Fitting a nanobody to a helical site on a phage holin

A helical surface that mixes small hydrophobic side chains with acidic ones poses a chemical problem: a binder must cover the nonpolar patches without stranding the charges away from water or hydrogen-bond partners. The target here, a phage holin from Thermodesulfobacteriota, presents such a site to a nanobody.

Target sequence: MNALKLMLSSMWGFVKPFARQFLTKAGPVLAKAAMEAVTVTATMHGSASHEKRDKAYDLIIDDLKQQGVAMGTDVSTSMVNAAIEVAVQNLKDK

Starting nanobody: QVQLQESGGGLVQAGGSLRLSCAASGNLSSLGLMGWYRQAPGKEREFVAAILSSGSTDYADSVKGRFTISRDNAKNTVYLQMNSLKPEDTAVYYCASLLQGYWGQGTQVTVSS

The predicted pose of the binder on its target:
């Protein structure tokens, strides 16, 4: 099954207040970046949860910038944090 | 299904360099997020480096500035260039397709002082 579709559908409940921004092309890019960043940081044993979360956040920001997605105009800090929460929950539900 | 095969390991003196390769074969619809991990005798497997689908990279603090992960999508191969090797880098190195959960069999790297 397509993990990206699961990620997007799961994010909807957290991103409703920013629905118009999320429904642009930036939503799928953010969802994929969050899924990948959280997956790799989950493998960093020995690090505190907040350190893994901070690294995931930085990886997402760098990836969005590389793909031309602008913070503040296309996505917000709240959307990025919501994407991290969804990705973390999806890993736990596996 | 994807098979991952590491190569390029060996014995090298401290300060030397090695380049590891991870060749992927099988149903290669997308490799996406790829990573390198290592396990020394008596220790847990630890993260070394990752490359995201976009090409973004990340490294363990212990290897930053010395190791470089890269990818050649035409060859379905991921590389780990290891420079300034230390005895502490001695381990079996594993390549992983993280989203799909596939792992290679590993290649031994031994760094002598």
């Amino acid at each position: 099954m397509n993990a990206l579709k699961l990620m997007l559908s799961s994010m909807w409940g957290f991103v409703k207040p920013f629905a118009r921004q999320f429904l642009t092309k930036a939503g799928p890019v953010l969802a994929k970046a969050a899924m990948e960043a959280v997956t790799v940081t989950a493998t960093m044993h020995g690090s505190a949860s907040h350190e893994k979360r901070d690294k995931a956040y930085d990886l997402i920001i760098d990836d969005l910038k590389q793909q031309g997605v602008a913070m503040g105009t296309d996505v917000s800090t709240s959307m990025v944090n919501a994407a991290i929460e969804v990705a973390v929950q999806n890993l736990k539900d596996k | 299904q994807v098979q991952l095969q590491e190569s390029g390991g060996g014995l090298v003196q401290a300060g030397g360099s090695l380049r590891l390769s991870c060749a992927a074969s099988g149903n290669l619809s997308s490799l996406g997020l790829m990573g390198w991990y290592r396990q020394a005798p008596g220790k847990e497997r630890e993260f070394v480096a990752a490359i995201l689908s976009s090409g973004s990279t990340d490294y363990a603090d212990s290897v930053k500035g010395r190791f470089t992960i890269s990818r050649d999508n035409a060859k379905n191969t991921v590389y780990l260039q290891m420079n300034s090797l230390k005895p502490e880098d001695t381990a079996v190195y594993y390549c992983a397709s993280l989203l799909q959960g596939y792992w290679g069999q590993g290649t031994q790297v031994t760094v002598s002082s």

Residues are numbered sequentially along each chain, not by an antibody scheme. All structures and outcomes here come from computational prediction and assessment of the interface, not from measurement.

Initially, the nanobody's CDR1, CDR3 and framework lie along the target stretch from Met35 to Met44, while CDR2 reaches from target Glu36 across to Asp63 and Gln66. Each nanobody mutant is compared with its parent, the best design so far.

The first mutant, G55Y+L98I, changes a glycine that grazes target Gln66 and a leucine that brushes target Thr39 and Val40. It ranks far lower, and the parent stays. No reliable binding geometry emerges, so contacts cannot explain the result.

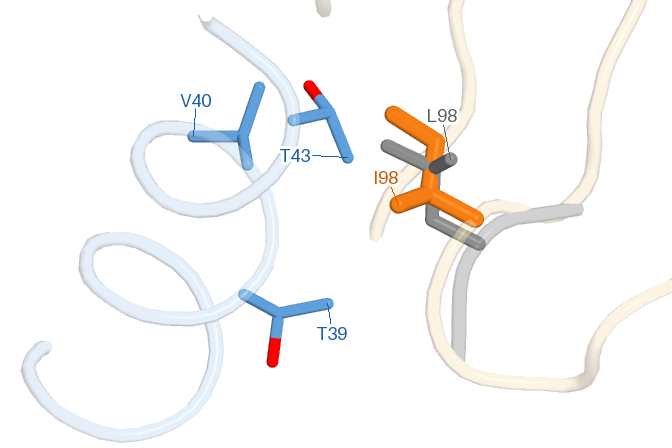
L98I overlaid on the parent's pose, with the old side chain gray, the new one orange, and target Thr39, Val40 and Thr43 blue. Each close-up shows one of several predicted models, with close polar atoms joined by dashes; the text follows the consensus of the predictions, so the two can differ.

In L33Y+D58R, the original leucine rests against target Glu36, Thr39 and Val40, while the aspartate touches target Leu59 and forms a salt bridge with Lys55. The pair is predicted to destabilize the complex severely. Its placement is uncertain, but arginine might repel that lysine.

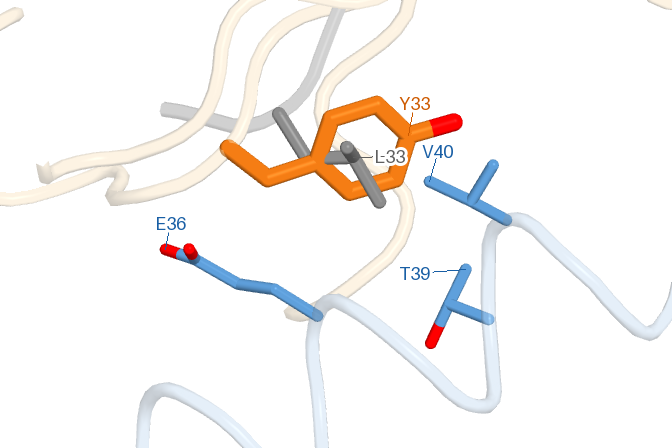
L33Y beside target Glu36, Thr39 and Val40.

A50S+D58R combines the same charge reversal with a mutation of Ala50, which touches target Val40. The predicted loss is large, with no dependable pose. Either charge repulsion or a hydroxyl facing nonpolar valine could contribute.

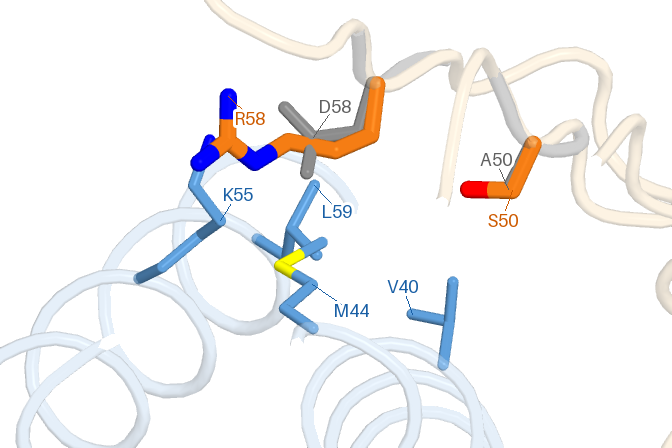
A50S+D58R overlaid on the parent's pose near target Val40, Met44, Lys55 and Leu59.

L33I+G55F reshapes the leucine over target Thr39 and Val40 and enlarges the glycine near target Gln66. It is predicted to be very damaging, and its contacts are unresolved. The CDR2 turn may need glycine's backbone freedom, though isoleucine's branching could also matter.

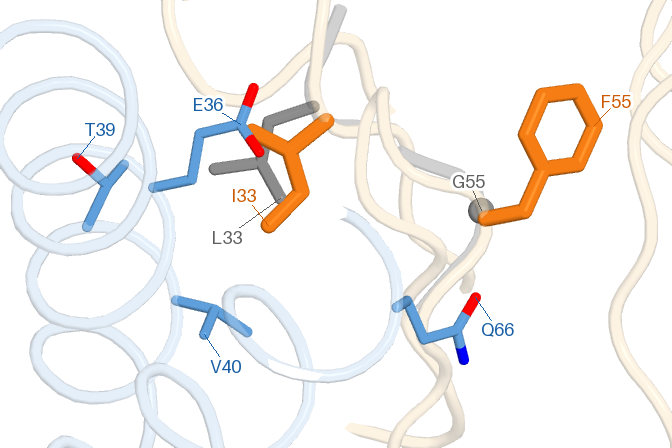
L33I+G55F with target Glu36, Thr39, Val40 and Gln66.

L33F+D58H puts rings in place of that same leucine and the aspartate paired with target Lys55. The mutant ranks far below the parent. It cannot be placed reliably, leaving the role of each ring unknown.

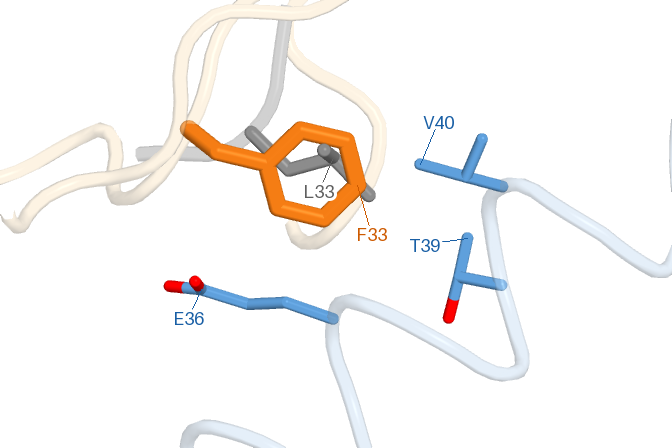
L33F near target Glu36, Thr39 and Val40.

L33Y+L99M replaces two leucines that share target Thr39, the second also touching target Met35. This is predicted to be very harmful. No trustworthy contacts are available, but leucine's shape may suit this stretch of helix.

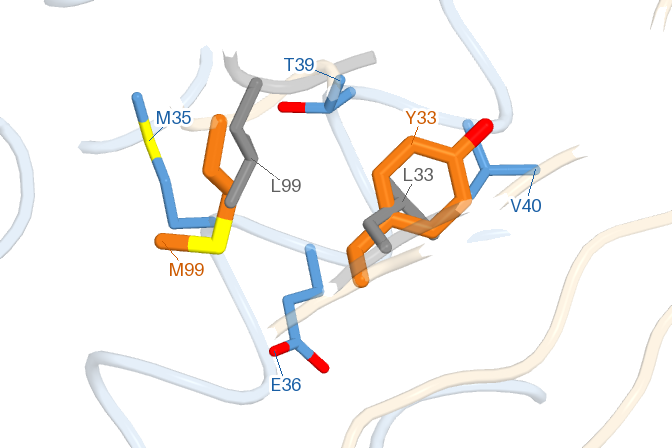
L33Y+L99M with target Met35, Glu36, Thr39 and Val40.

L52D+S54G alters Leu52, which lies against target Glu36, and Ser54, which hydrogen-bonds to target Asp63 and Gln66. A large predicted loss follows, without a clear pose. Plausibly, adding negative charge while removing a hydroxyl suits this acidic surface poorly.

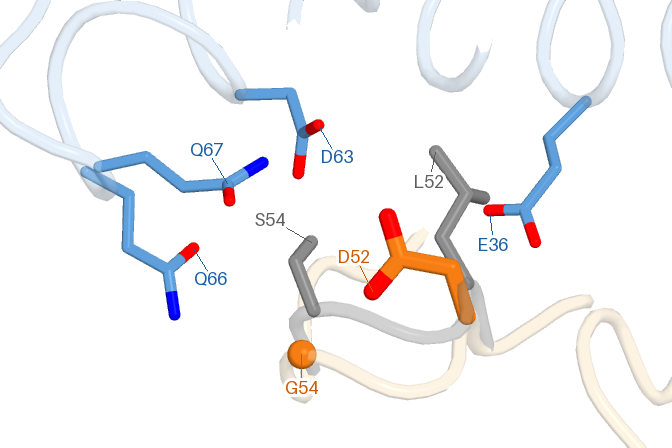
L52D+S54G overlaid on the parent's pose near target Glu36, Asp63, Gln66 and Gln67.

G55Q+L99F enlarges the glycine beside target Gln66 and the leucine on target Met35 and Thr39. It is predicted to destabilize the complex greatly. The arrangement is uncertain, although losing glycine may again strain the turn.

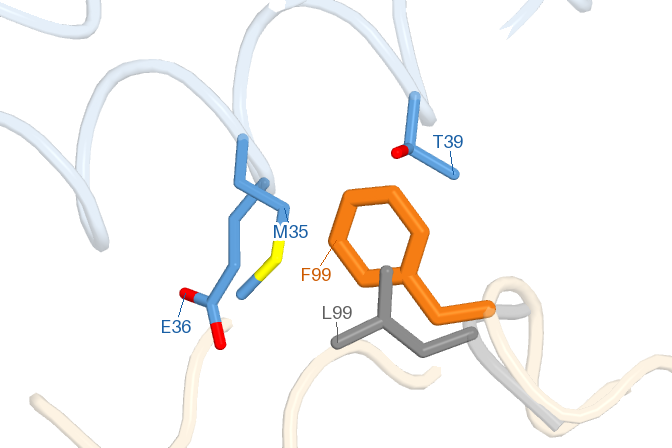
L99F overlaid on the parent's pose near target Met35, Glu36 and Thr39.

L52H+S56N replaces the leucine against target Glu36 and a serine that hydrogen-bonds to target Asp63 and Gln66. It ranks far lower, so the starting design remains the parent. Both new residues can form hydrogen bonds, but no credible pose shows whether they do.

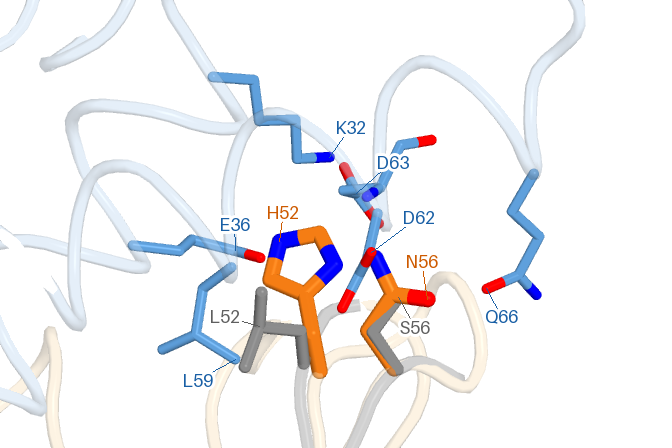
L52H+S56N overlaid on the parent's pose near target Glu36, Leu59, Asp63 and Gln66.

L52F+D58Y changes the leucine on target Glu36 and the aspartate that meets target Lys55 and Leu59. It is predicted to stabilize the complex greatly and becomes the parent. Binder Phe52 now spans target Glu36, Ala37, Leu59 and Asp63. Binder Tyr58 gives up the salt bridge, lies against target Leu59 and Asp62, and hydrogen-bonds to the target backbone at Leu59 and Asp63. The rings probably fill space that the smaller residues leave open, though neither mutation can be credited alone.

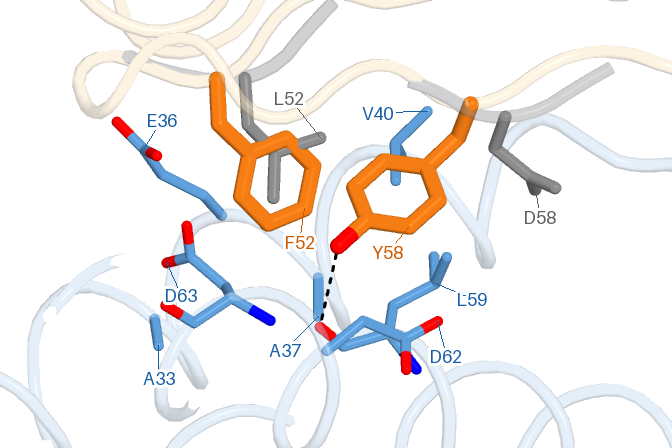
L52F+D58Y among target Glu36, Ala37, Leu59, Asp62 and Asp63.

From this parent, S53A+Y58L changes a serine hydrogen-bonded to target Glu36 and the new tyrosine on target Leu59 and Asp62. It is predicted to be highly damaging and yields no reliable geometry. Both mutations remove hydroxyls, so lost polar contacts are one possible cause.

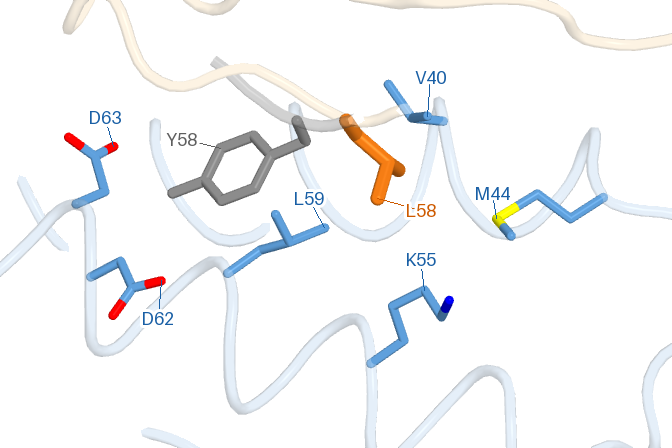
Y58L near target Met44, Leu59, Asp62 and Asp63.

S56L+Q100N replaces the serine bonded to target Asp63 and Gln66, along with a glutamine that has no persistent target contact. The pair is predicted to be advantageous and is carried forward. Binder Leu56 rests against target Asp62 and Asp63, while binder Asn100 still lacks a steady partner. Elsewhere, binder Leu33 gains a backbone hydrogen bond to target Glu36, and binder Phe52 loses contact with target Asp63. Leucine covering the carbon portions of the aspartates is a plausible explanation, but its effect is not isolated.

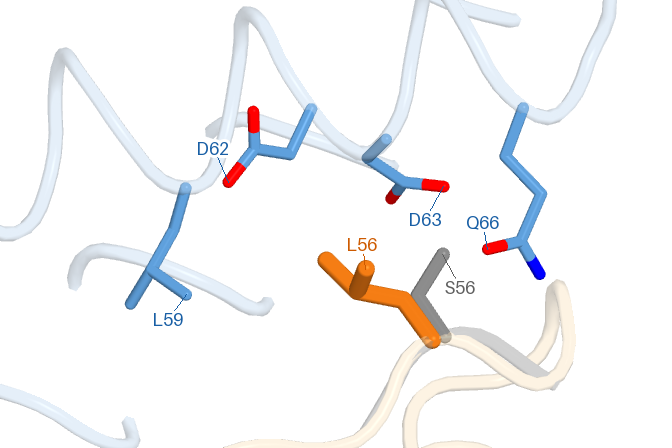
S56L beside target Leu59, Asp62, Asp63 and Gln66.

F52Y+L98T adds a hydroxyl to the ring now touching target Glu36, Ala37, Val40 and Leu59, and shortens a leucine on target Val40. The mutant ranks far lower. Binder Tyr52 keeps those contacts except target Leu59, and binder Thr98 only grazes target Thr39. Binder Tyr58 also trades target Met44 for Val40. Poorer hydrophobic packing at either mutated position may be responsible.

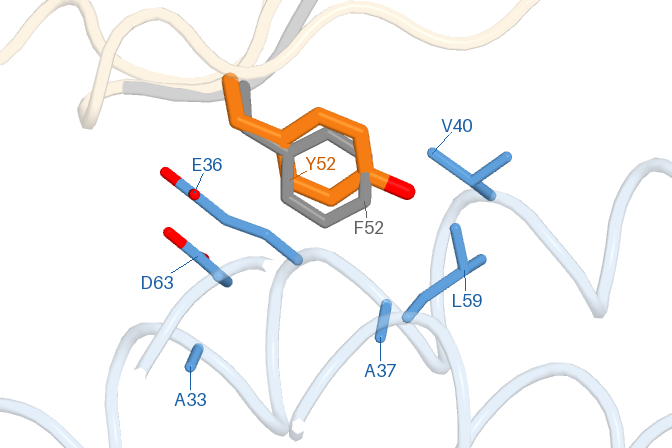
F52Y among target Glu36, Ala37, Val40 and Leu59.

F52R+L99W replaces that same phenylalanine and the leucine lying on target Met35, Glu36 and Thr39. The predicted loss is large, and no pose is convincing. Arginine may suit the nonpolar part of the site poorly, or tryptophan may crowd the helix.

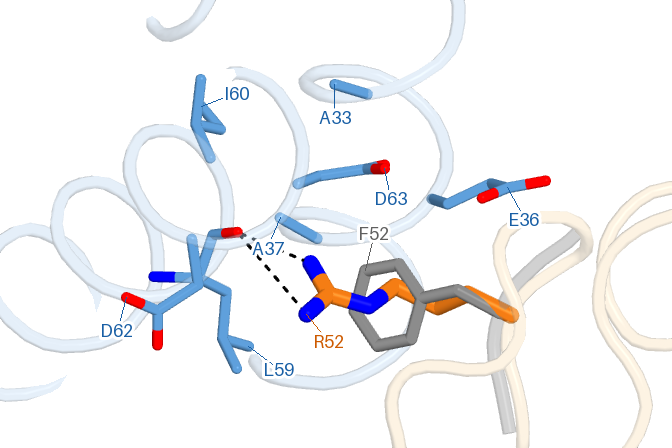
F52R near target Glu36, Ala37, Leu59 and Asp63.

G32P+Y58D changes a glycine that skims target Glu36 and returns the tyrosine, now against target Met44 and Leu59, to aspartate. This is predicted to be very harmful. Contacts are uncertain, but losing the ring or constraining CDR1 with proline could each be costly.

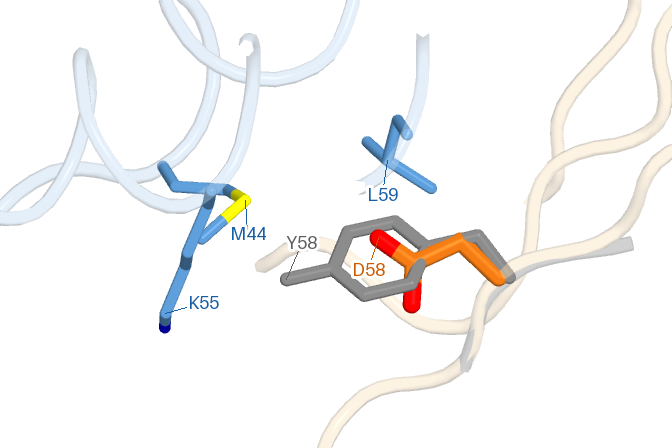
Y58D overlaid on the parent's pose near target Met44, Lys55 and Leu59.

G32L+L33Y enlarges neighboring residues at target Glu36, the leucine also touching target Thr39. It is predicted to destabilize the complex strongly. Without a settled pose, crowding between CDR1 and the helix is only a guess.

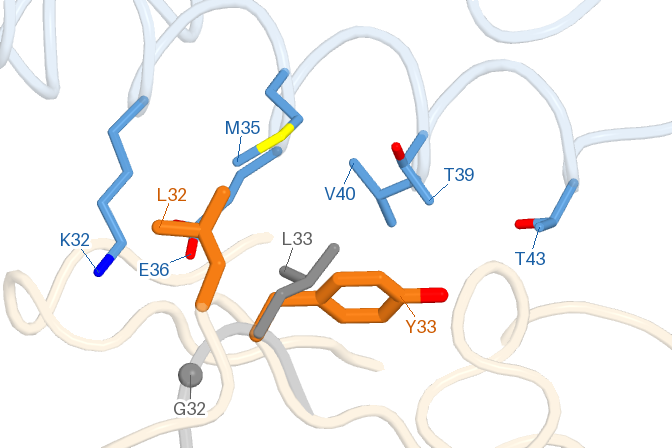
G32L+L33Y overlaid on the parent's pose near target Met35, Glu36, Thr39 and Val40.

S54D+Y58I replaces the serine bonded to target Asp63 and Gln66 and the tyrosine on target Met44 and Leu59. It ranks far below the parent and cannot be positioned with confidence. Aspartate may repel target Asp63, and isoleucine lacks the ring's reach.

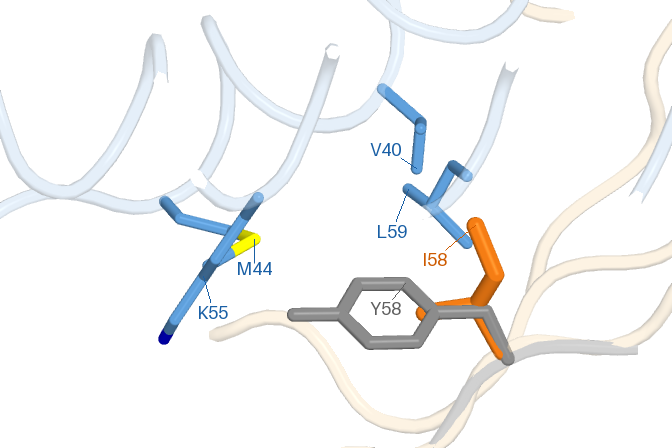
Y58I overlaid on the parent's pose near target Val40, Met44, Lys55 and Leu59.

F52K+S53Y changes the ring spanning target Glu36, Ala37, Val40 and Leu59 and the serine bonded to target Glu36. It is predicted to be severely damaging. Binder Lys52 forms salt bridges with target Glu36 and Asp63 but loses the nonpolar partners, and binder Tyr53 finds no lasting contact. The hydrogen bonds from binder Leu33 and Ser54 also disappear. The new charge pairs apparently cannot repay the lost packing and hydrogen bonds.

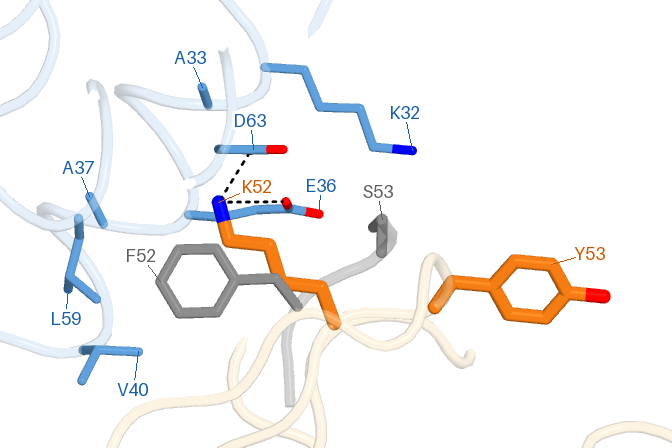
F52K+S53Y with target Glu36, Ala37, Val40, Leu59 and Asp63.

The best design overall carries L52F+S56L+D58Y+Q100N. It ranks far higher than the start, and its interface is predicted with confidence.

Final nanobody: QVQLQESGGGLVQAGGSLRLSCAASGNLSSLGLMGWYRQAPGKEREFVAAIFSSGLTYYADSVKGRFTISRDNAKNTVYLQMNSLKPEDTAVYYCASLLNGYWGQGTQVTVSS

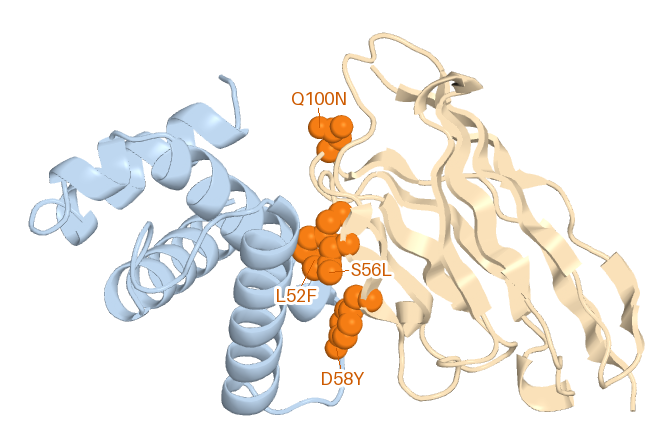
The whole final complex, with the target pale blue, the binder pale orange and side chains that differ from the start as orange spheres.

Against this target, the predictions favor a CDR2 that combines broad packing with small hydrogen-bonding residues. Binder Phe52 bridges the helices at target Ala37, Val40 and Leu59, binder Tyr58 covers target Met44 and Leu59, and binder Leu56 lies along target Asp62 and Asp63. Binder Ser53 and Ser54 supply hydrogen bonds to target Glu36, Asp63 and Gln66.

Around this core, the favored design keeps leucines at 33, 98 and 99 along the target helix, framework Tyr37 bonded to target Thr43, and framework Phe47 against target Val40 and Met44. The predictions argue against charged or more polar residues at binder position 52, aliphatic or charged replacements for Tyr58, and rings at 33 or 99. They also disfavor giving up the binder's serines at 53 and 54 or its glycines at 32 and 55. Because the mutations come in pairs, each of these single-position preferences remains an inference.